The target was a helix-turn-helix domain-containing protein from Xanthomonas.

Target sequence: MTTIETTMYTLGQIARAVYPQGDIPNAILDTLLTRPAAGLGMLADAAPAHAMRRTPDKHGDYDKLVGSLPADLTNGPIPVTNQGPFWTGWYHYMTALDRSKKWGPEQLARAGTLLFGDRWQSDLARALGVDDRRVRQWLSGDRKPPAGVWADIAGLLRQRQQEGLALLREMDAAD

Starting nanobody, numbered sequentially rather than by an antibody scheme: DVQLVESGGGLVQPGGSLRLSCAASESTIAGEIMAWYRQGPGEQRELVAVIITEREKFYADSVKGRFTISRDNAKNMVYLLMSNLRPEDTAVYYCNRPGDNPWGQGTQVTVSS

Computed backbone of the complex, before any changes:
Amino acid sequence: MTTIETTMYTLGQIARAVYPQGDIPNAILDTLLTRPAAGLGMLADAAPAHAMRRTPDKHGDYDKLVGSLPADLTNGPIPVTNQGPFWTGWYHYMTALDRSKKWGPEQLARAGTLLFGDRWQSDLARALGVDDRRVRQWLSGDRKPPAGVWADIAGLLRQRQQEGLALLREMDAAD
Amino acid sequence: DVQLVESGGGLVQPGGSLRLSCAASESTIAGEIMAWYRQGPGEQRELVAVIITEREKFYADSVKGRFTISRDNAKNMVYLLMSNLRPEDTAVYYCNRPGDNPWGQGTQVTVSS
Repeated sequence: MTTIETTMYTLGQIARAVYPQGDIPNAILDTLLTRPAAGLGMLADAAPAHAMRRTPDKHGDYDKLVGSLPADLTNGPIPVTNQGPFWTGWYHYMTALDRSKKWGPEQLARAGTLLFGDRWQSDLARALGVDDRRVRQWLSGDRKPPAGVWADIAGLLRQRQQEGLALLREMDAAD
Repeated sequence: DVQLVESGGGLVQPGGSLRLSCAASESTIAGEIMAWYRQGPGEQRELVAVIITEREKFYADSVKGRFTISRDNAKNMVYLLMSNLRPEDTAVYYCNRPGDNPWGQGTQVTVSS
């Protein structure tokens, strides 16, 4: 993905994290789609009202997502043809929110094992940028993984799928 | 072919209604984000409506309350129901998967007395 595509995708995720019920005002949405830096400022103003909290040493969805944006964030204008990744990011985060409500320790273990094998807990913690203890807390049920964790897990799974498909295409072409 | 094909446009009087259709032929649209766009004479293409899920849809301010986006996954179709049409709605209308496909030919909607 290009820098613009990655930026718009991440903005879609941030927007959904601030508005988990999907009730984003059109004024904010239109600004995000066309003027990313200005739109991010509007989201930052809205984030405290939606109980988004900064956690310096934890996997906070808002802080992690904002921190992944380019330091020199563009203010567009972004043409319609480049706005698509915003909706993809919005949708992927929406499905992560749904998973955070429905999925628990069994689904976490299944995903971890699929990604990393038998000793998946340390490897998943490293991939997510969290302490091993956090993964154990999620697995025991003492804490629920935040939606951003499920978004990251889905991303890891999609990447693994893409890598597998690419290898299969190479194998098929060698015939 | 892999194209999305728009249809259902035509000439209609102000206040009238039309339903646009978008047929997908080579892959399912189930689980996909779909959108309608339009381009008026001498204008840039603009977003009209987006469907994320059947319960989550977004509309441009200029069409909100008048247009409804929907889909029928069994028929692999996306629709745009346009009501209370105005001359300003005159445009070529396109459906697309945001950020993925080339644009189709579109379907012309003309709102004129």

Nothing here was measured in the lab: the structures and the effects on binding are all computed predictions.

The first design combined Val50Glu and Tyr59His in the nanobody's CDR2 loop with Pro98Glu in CDR3. Val50 had rested against target Trp87, the backbone of Tyr59 had hydrogen-bonded to target Asn26, and Pro98 had grazed target Gly84. Predicted binding was greatly reduced. No reliable pose emerged, but two negative charges near a tryptophan surface were probably costly to shield from water.

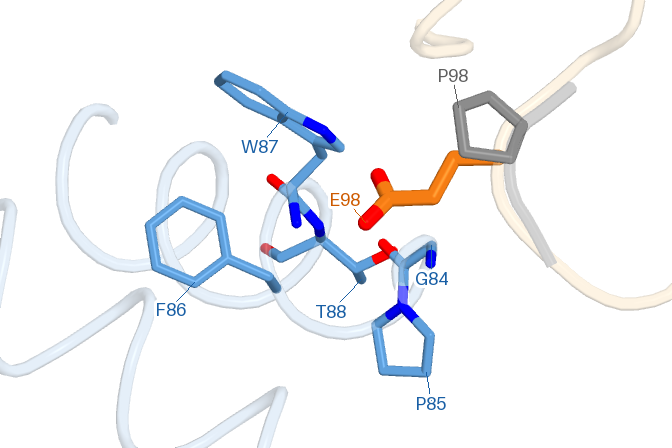
Pro98Glu on the earlier design's pose, with the old side chain in gray, the new one in orange, and target residues including Gly84 and Trp87 in blue. These views use one predicted model apiece and draw its polar contacts as dashes; the text goes by what most predictions agree on, which may be fewer bonds.

Val50Ala, Phe58Arg and Tyr59Ile were also made on the starting sequence. Alongside the contacts of Val50 and Tyr59, Phe58 had nestled among target Ile24, Leu29, Trp87 and Trp90. The design ranked far worse and could not be placed with confidence. Arginine likely suited that nonpolar cluster poorly, while alanine offered less surface to cover it.

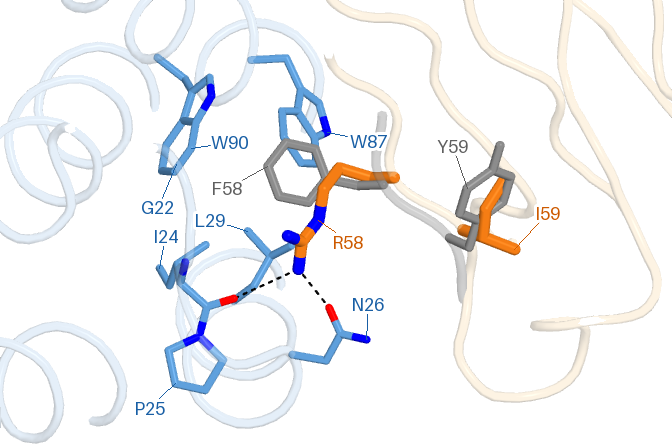
Phe58Arg and Tyr59Ile near target Ile24, Asn26, Leu29, Trp87 and Trp90.

Next came Ile33Leu in CDR1, with Val50Ile and Ile52Ala in CDR2. Ile33 had touched target Trp87 and Tyr91, Val50 had met Trp87, and Ile52 had spanned the target's helical patch of Trp87, Trp90, Tyr91 and Met94. This version was predicted to bind more weakly. Leu33 kept the same partners and Ile50 added target Tyr91, but Ala52 reached only Tyr91. The pose shifted, separating binder Thr53 from target Met94 and binder Glu56 from target Trp90. Shrinking position 52 may have removed a support for its neighbors.

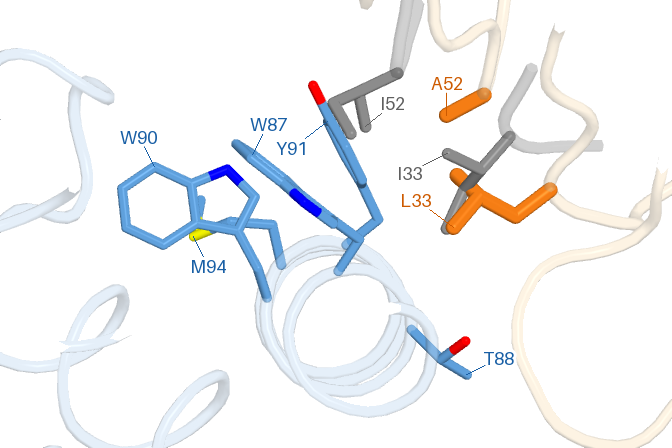
Ile33Leu and Ile52Ala facing target Trp87, Trp90, Tyr91 and Met94.

Thr53Ile and Pro98Leu replaced a CDR2 threonine that lay against target Met94 and the proline that skimmed target Gly84. Predicted binding improved, and the design became the incumbent, carrying both swaps forward. Ile53 now leaned on target Tyr91, and Leu98 on target Gly84 and Trp87. The added nonpolar contact with these rings apparently outweighed packing lost elsewhere: Ile52 with target Met94, Glu56 with target Trp90, and Phe58 with target Ile24. Neither swap could be credited alone.

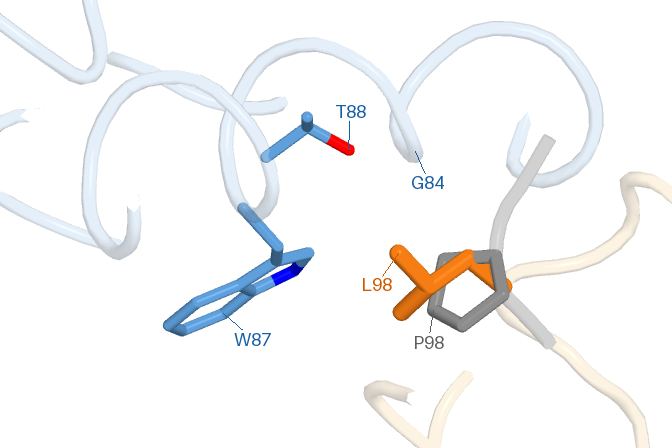
Pro98Leu beside target Gly84, Trp87 and Thr88.

On that background came Ile33Val, Arg55Ser and Leu98Tyr. Ile33 had contacted target Trp87 and Tyr91, and Leu98 target Gly84 and Trp87. Arg55, in CDR2, had touched target Met94 and formed a salt bridge with the target's Asp98, though it sat near the like charge of target Arg16. The predicted effect was strongly negative. Val33 kept its partners, but Ser55 made no lasting contact and Tyr98 lost target Trp87. Those losses probably mattered more than Ile52 regaining target Met94 and Phe58 regaining target Ile24.

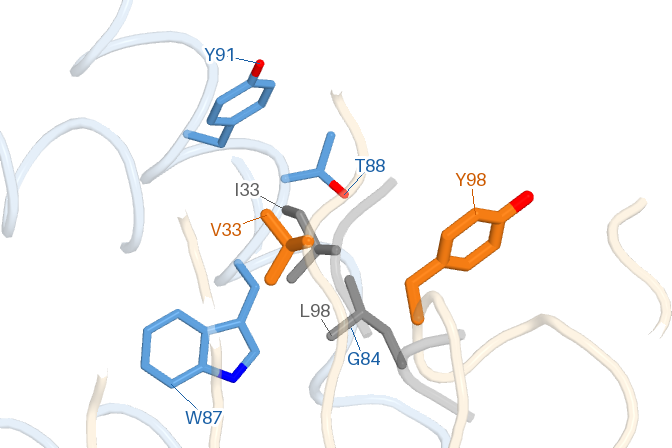
Leu98Tyr and Ile33Val with target Gly84, Trp87 and Tyr91.

Glu56Phe and Tyr59Ser altered the polar contacts of CDR2. Glu56 had made a salt bridge to target Arg16 and a hydrogen bond to target Trp90, while the Tyr59 backbone held target Asn26. The pair ranked far below the incumbent, with no dependable pose. Phenylalanine could supply neither the charge nor the acceptor oxygens of glutamate, a plausible part of the cost.

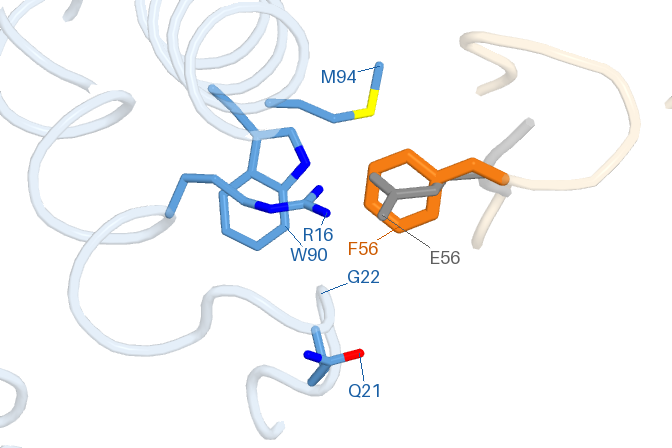
Glu56Phe overlaid on the earlier pose, near target Arg16, Trp90 and Met94.

Another design joined Ile53Val, Phe58Tyr and Tyr59Pro's neighbor-free counterpart aside, the next swaps were Ile53Val and Arg55Lys alone. Ile53 had sat against target Tyr91, and Arg55 had engaged target Met94 and Asp98. Predicted binding was essentially unchanged, so the incumbent stayed. Val53 still met target Tyr91, while Lys55 only brushed target Asp98. A smaller branched side chain seemed sufficient at 53, and the arginine's salt bridge appeared dispensable, perhaps because repulsion from target Arg16 had offset it.

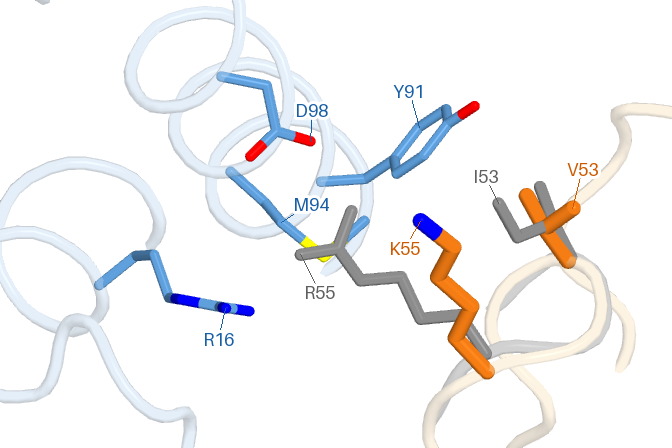
Arg55Lys and Ile53Val with target Arg16, Tyr91, Met94 and Asp98.

Ile53Val was then tried with Phe58Tyr and Tyr59Pro. In the incumbent, Ile53 touched target Tyr91, Phe58 lay against target Leu29, Trp87 and Trp90, and Tyr59 bonded through its backbone to target Asn26. The design was predicted to bind much more weakly, and its placement was uncertain. Since Val53 had just been tolerated, suspicion fell on the other swaps. Tyrosine brought a hydroxyl into a greasy site, and proline restricted the backbone and removed its amide hydrogen.

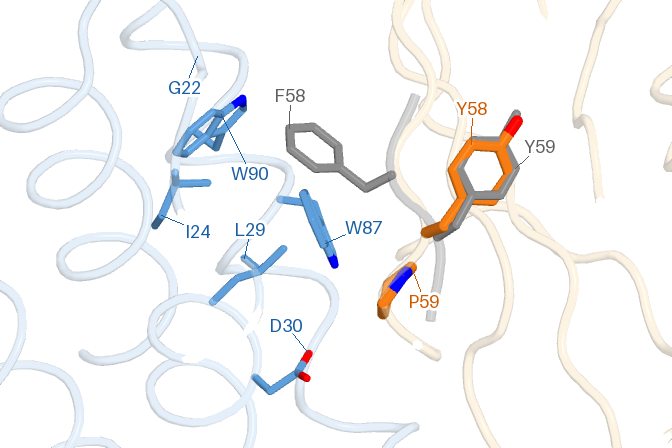
Phe58Tyr and Tyr59Pro on the earlier pose, by target Leu29, Asp30, Trp87 and Trp90.

Ile52Leu, Leu98Pro and Asp100Gly followed. Ile52 had covered target Trp87, Trp90 and Tyr91, Leu98 had met target Gly84 and Trp87, and Asp100 in CDR3 had no regular partner. Predicted binding fell sharply, leaving no trustworthy pose to inspect. Restoring proline presumably gave up the leucine's packing, and different branching at 52 may have fitted the rings less well.

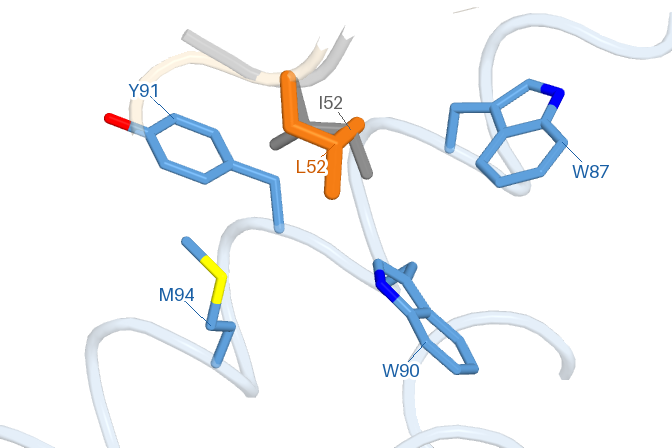
Ile52Leu on the earlier pose, facing target Trp87, Trp90, Tyr91 and Met94.

Ile33Pro, Lys57Ala and Gly99Ser put a swap in each CDR. Ile33 had rested on target Trp87 and Tyr91, Lys57 had made no persistent contact, and Gly99 had just reached target Thr81. The predicted effect was positive, and all three swaps passed into the new incumbent. Pro33 kept both aromatic partners, Ala57 stayed uninvolved, and Ser99 grazed target Thr88. Elsewhere, Ile52 recovered target Met94, Phe58 recovered target Ile24, and binder Asn101 gained a hydrogen bond to the backbone of target Thr81. The swapped residues' own contacts did not explain the gain, which may have come from a subtle change in loop shape.

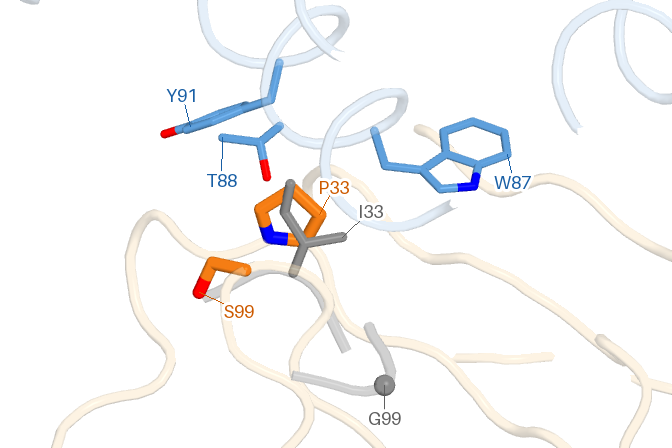
Ile33Pro and Gly99Ser alongside target Trp87, Thr88 and Tyr91.

The next design carried Val50Lys, Ile52Val and Tyr59Ser. Val50 had contacted target Trp87, Ile52 the patch from Trp87 to Met94, and the Tyr59 backbone target Asn26. It ranked far worse, and no convincing complex formed. Like glutamate before it, lysine at 50 likely put a charge where a compact nonpolar group fitted, and valine shortened the reach of position 52.

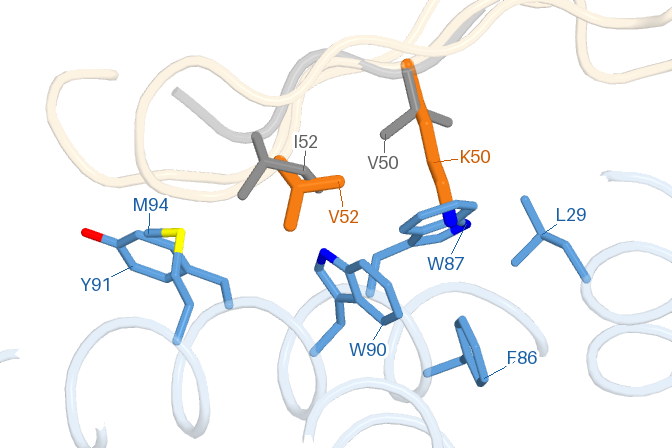
Ile52Val and Val50Lys on the earlier pose, with target Leu29, Trp87, Trp90 and Tyr91.

Pro33Phe, Phe58Tyr and Leu98Gly all changed residues bordering target Trp87. Pro33 had also touched target Tyr91, Phe58 target Ile24, Leu29 and Trp90, and Leu98 target Gly84. Much weaker binding was predicted. Without a credible pose the cause remained open: crowding at 33, a hydroxyl at 58 and the missing side chain at 98 could each have contributed.

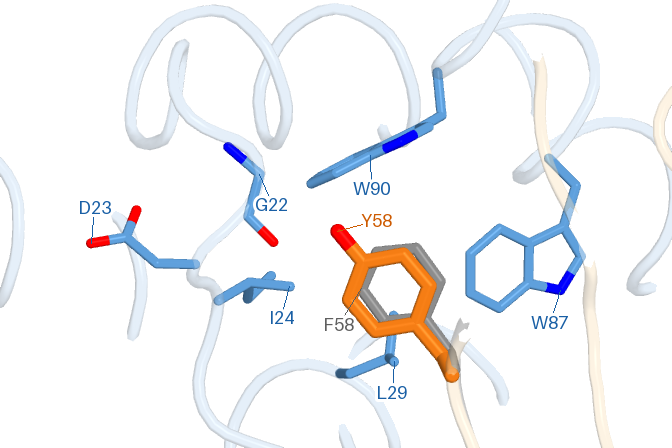
Phe58Tyr on the earlier pose, among target Ile24, Leu29, Trp87 and Trp90.

Gly31Pro was paired with Glu56Ala. Gly31, in CDR1, had lightly touched target Tyr91, while Glu56 had bonded to target Arg16 and Trp90. Predicted binding was heavily reduced, and the geometry was unresolved. Alanine could not have kept the glutamate's polar bonds, and proline may have forced an awkward turn on CDR1.

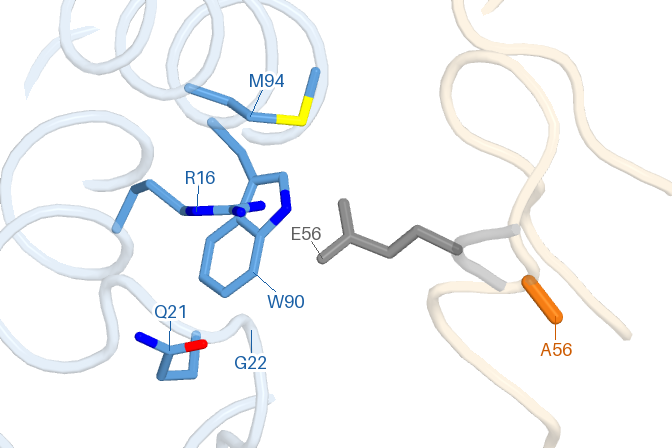
Glu56Ala on the earlier pose, near target Arg16, Gln21 and Trp90.

Glu56Met and Tyr59Phe revisited the glutamate's links to target Arg16 and Trp90 and the tyrosine's backbone bond to target Asn26. The design ranked far worse than the incumbent. Phe59 preserved the backbone bond, whereas Met56 lost both polar links and settled against target Met94. That pointed to position 56 as the likelier cause, with nonpolar contact a poor substitute for charge pairing.

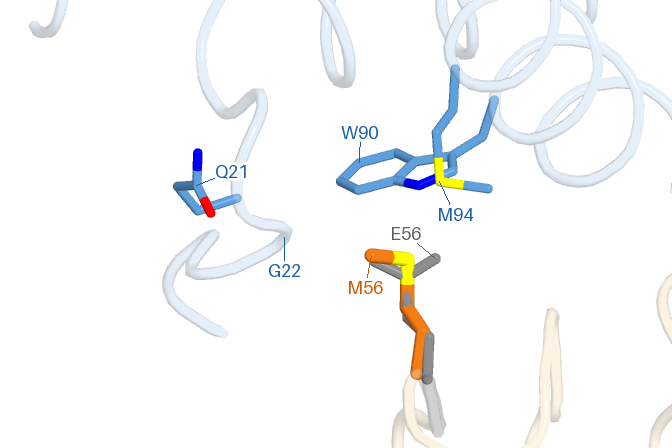
Glu56Met, with the old binder laid onto the new pose, beside target Gln21, Trp90 and Met94.

Gly31Tyr, Phe58Thr and Leu98Ile came next. Gly31 had skimmed target Tyr91, Phe58 had sat among target Ile24, Leu29, Trp87 and Trp90, and Leu98 had covered target Gly84 and Trp87. The predicted effect was large and negative, with no clear binding arrangement. Threonine was probably too small and polar to replace the phenyl ring, though the other swaps may also have hurt.

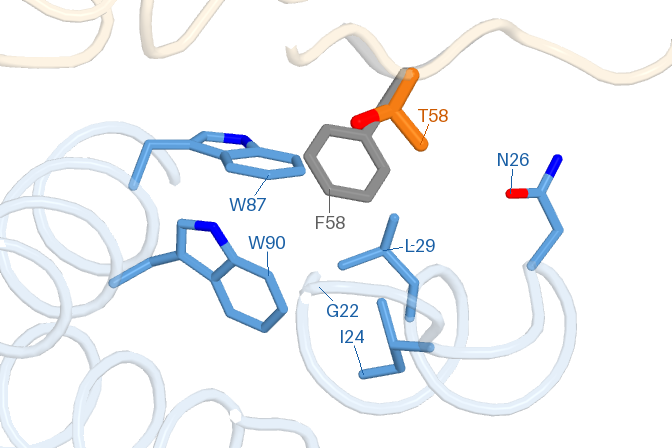
Phe58Thr on the earlier pose, with target Ile24, Leu29, Trp87 and Trp90.

Gly31Trp, Pro33Ile and Val50Trp enlarged three residues. Gly31 had been at the edge of target Tyr91, Pro33 against target Trp87 and Tyr91, and Val50 against Trp87. This design was predicted to bind far more weakly and gave no reliable pose. Isoleucine had fitted at 33 in earlier designs, so crowding by the new tryptophans seemed the likelier problem.

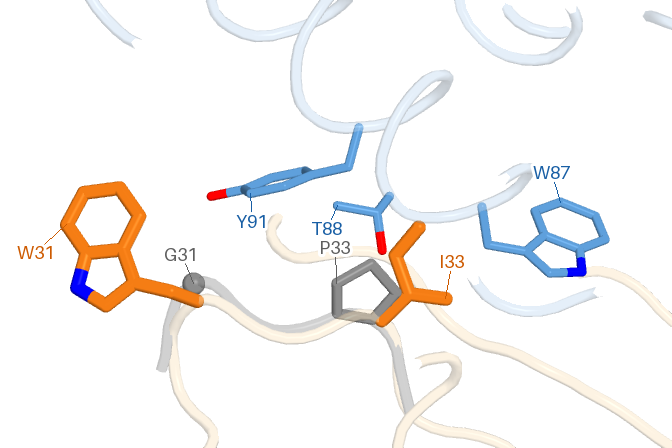
Gly31Trp and Pro33Ile on the earlier pose, next to target Trp87, Thr88 and Tyr91.

The best design overall carried Ile33Pro, Thr53Ile, Lys57Ala, Pro98Leu and Gly99Ser. It ranked far better than the start, and its interface was predicted with confidence.

Final sequence: DVQLVESGGGLVQPGGSLRLSCAASESTIAGEPMAWYRQGPGEQRELVAVIIIEREAFYADSVKGRFTISRDNAKNMVYLLMSNLRPEDTAVYYCNRLSDNPWGQGTQVTVSS

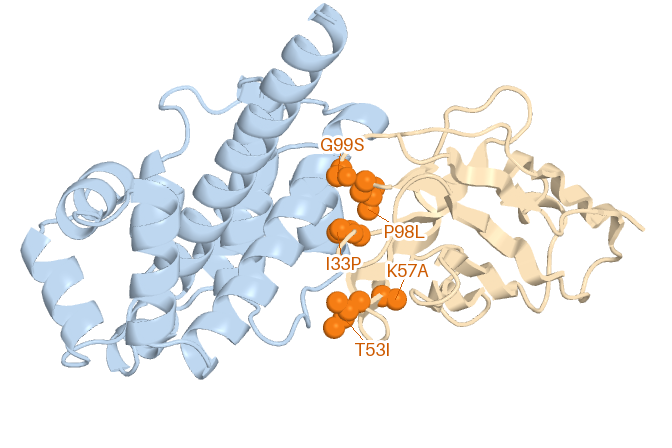
The whole final complex, with the target in pale blue, the binder in pale orange and the side chains that differ from the start as orange spheres.

The predictions favored a close-fitting nonpolar cover over target Trp87, Trp90, Tyr91 and Met94. On the binder, that meant compact residues at Pro33 and Val50, isoleucine at 52, isoleucine or valine at 53, and leucine at 98. Phe58 supplied a plain aromatic ring that also reached target Ile24 and Leu29, and framework Tyr37 rested on target Val80.

Around that core, the predictions favored specific polar partners, most clearly binder Glu56 for target Arg16 and Trp90. The binder's Tyr59 backbone and Asp61 bonded to target Asn26, and its Asn101 to the backbone of target Thr81. Because swaps always came in groups, the warnings for single positions were inferences. Still, the designs that ranked worse suggested avoiding charge or great bulk at 50, shorter or differently branched side chains at 52, proline or large rings at 31, and any replacement of Glu56, Phe58 or Leu98, with caution also due at Tyr59.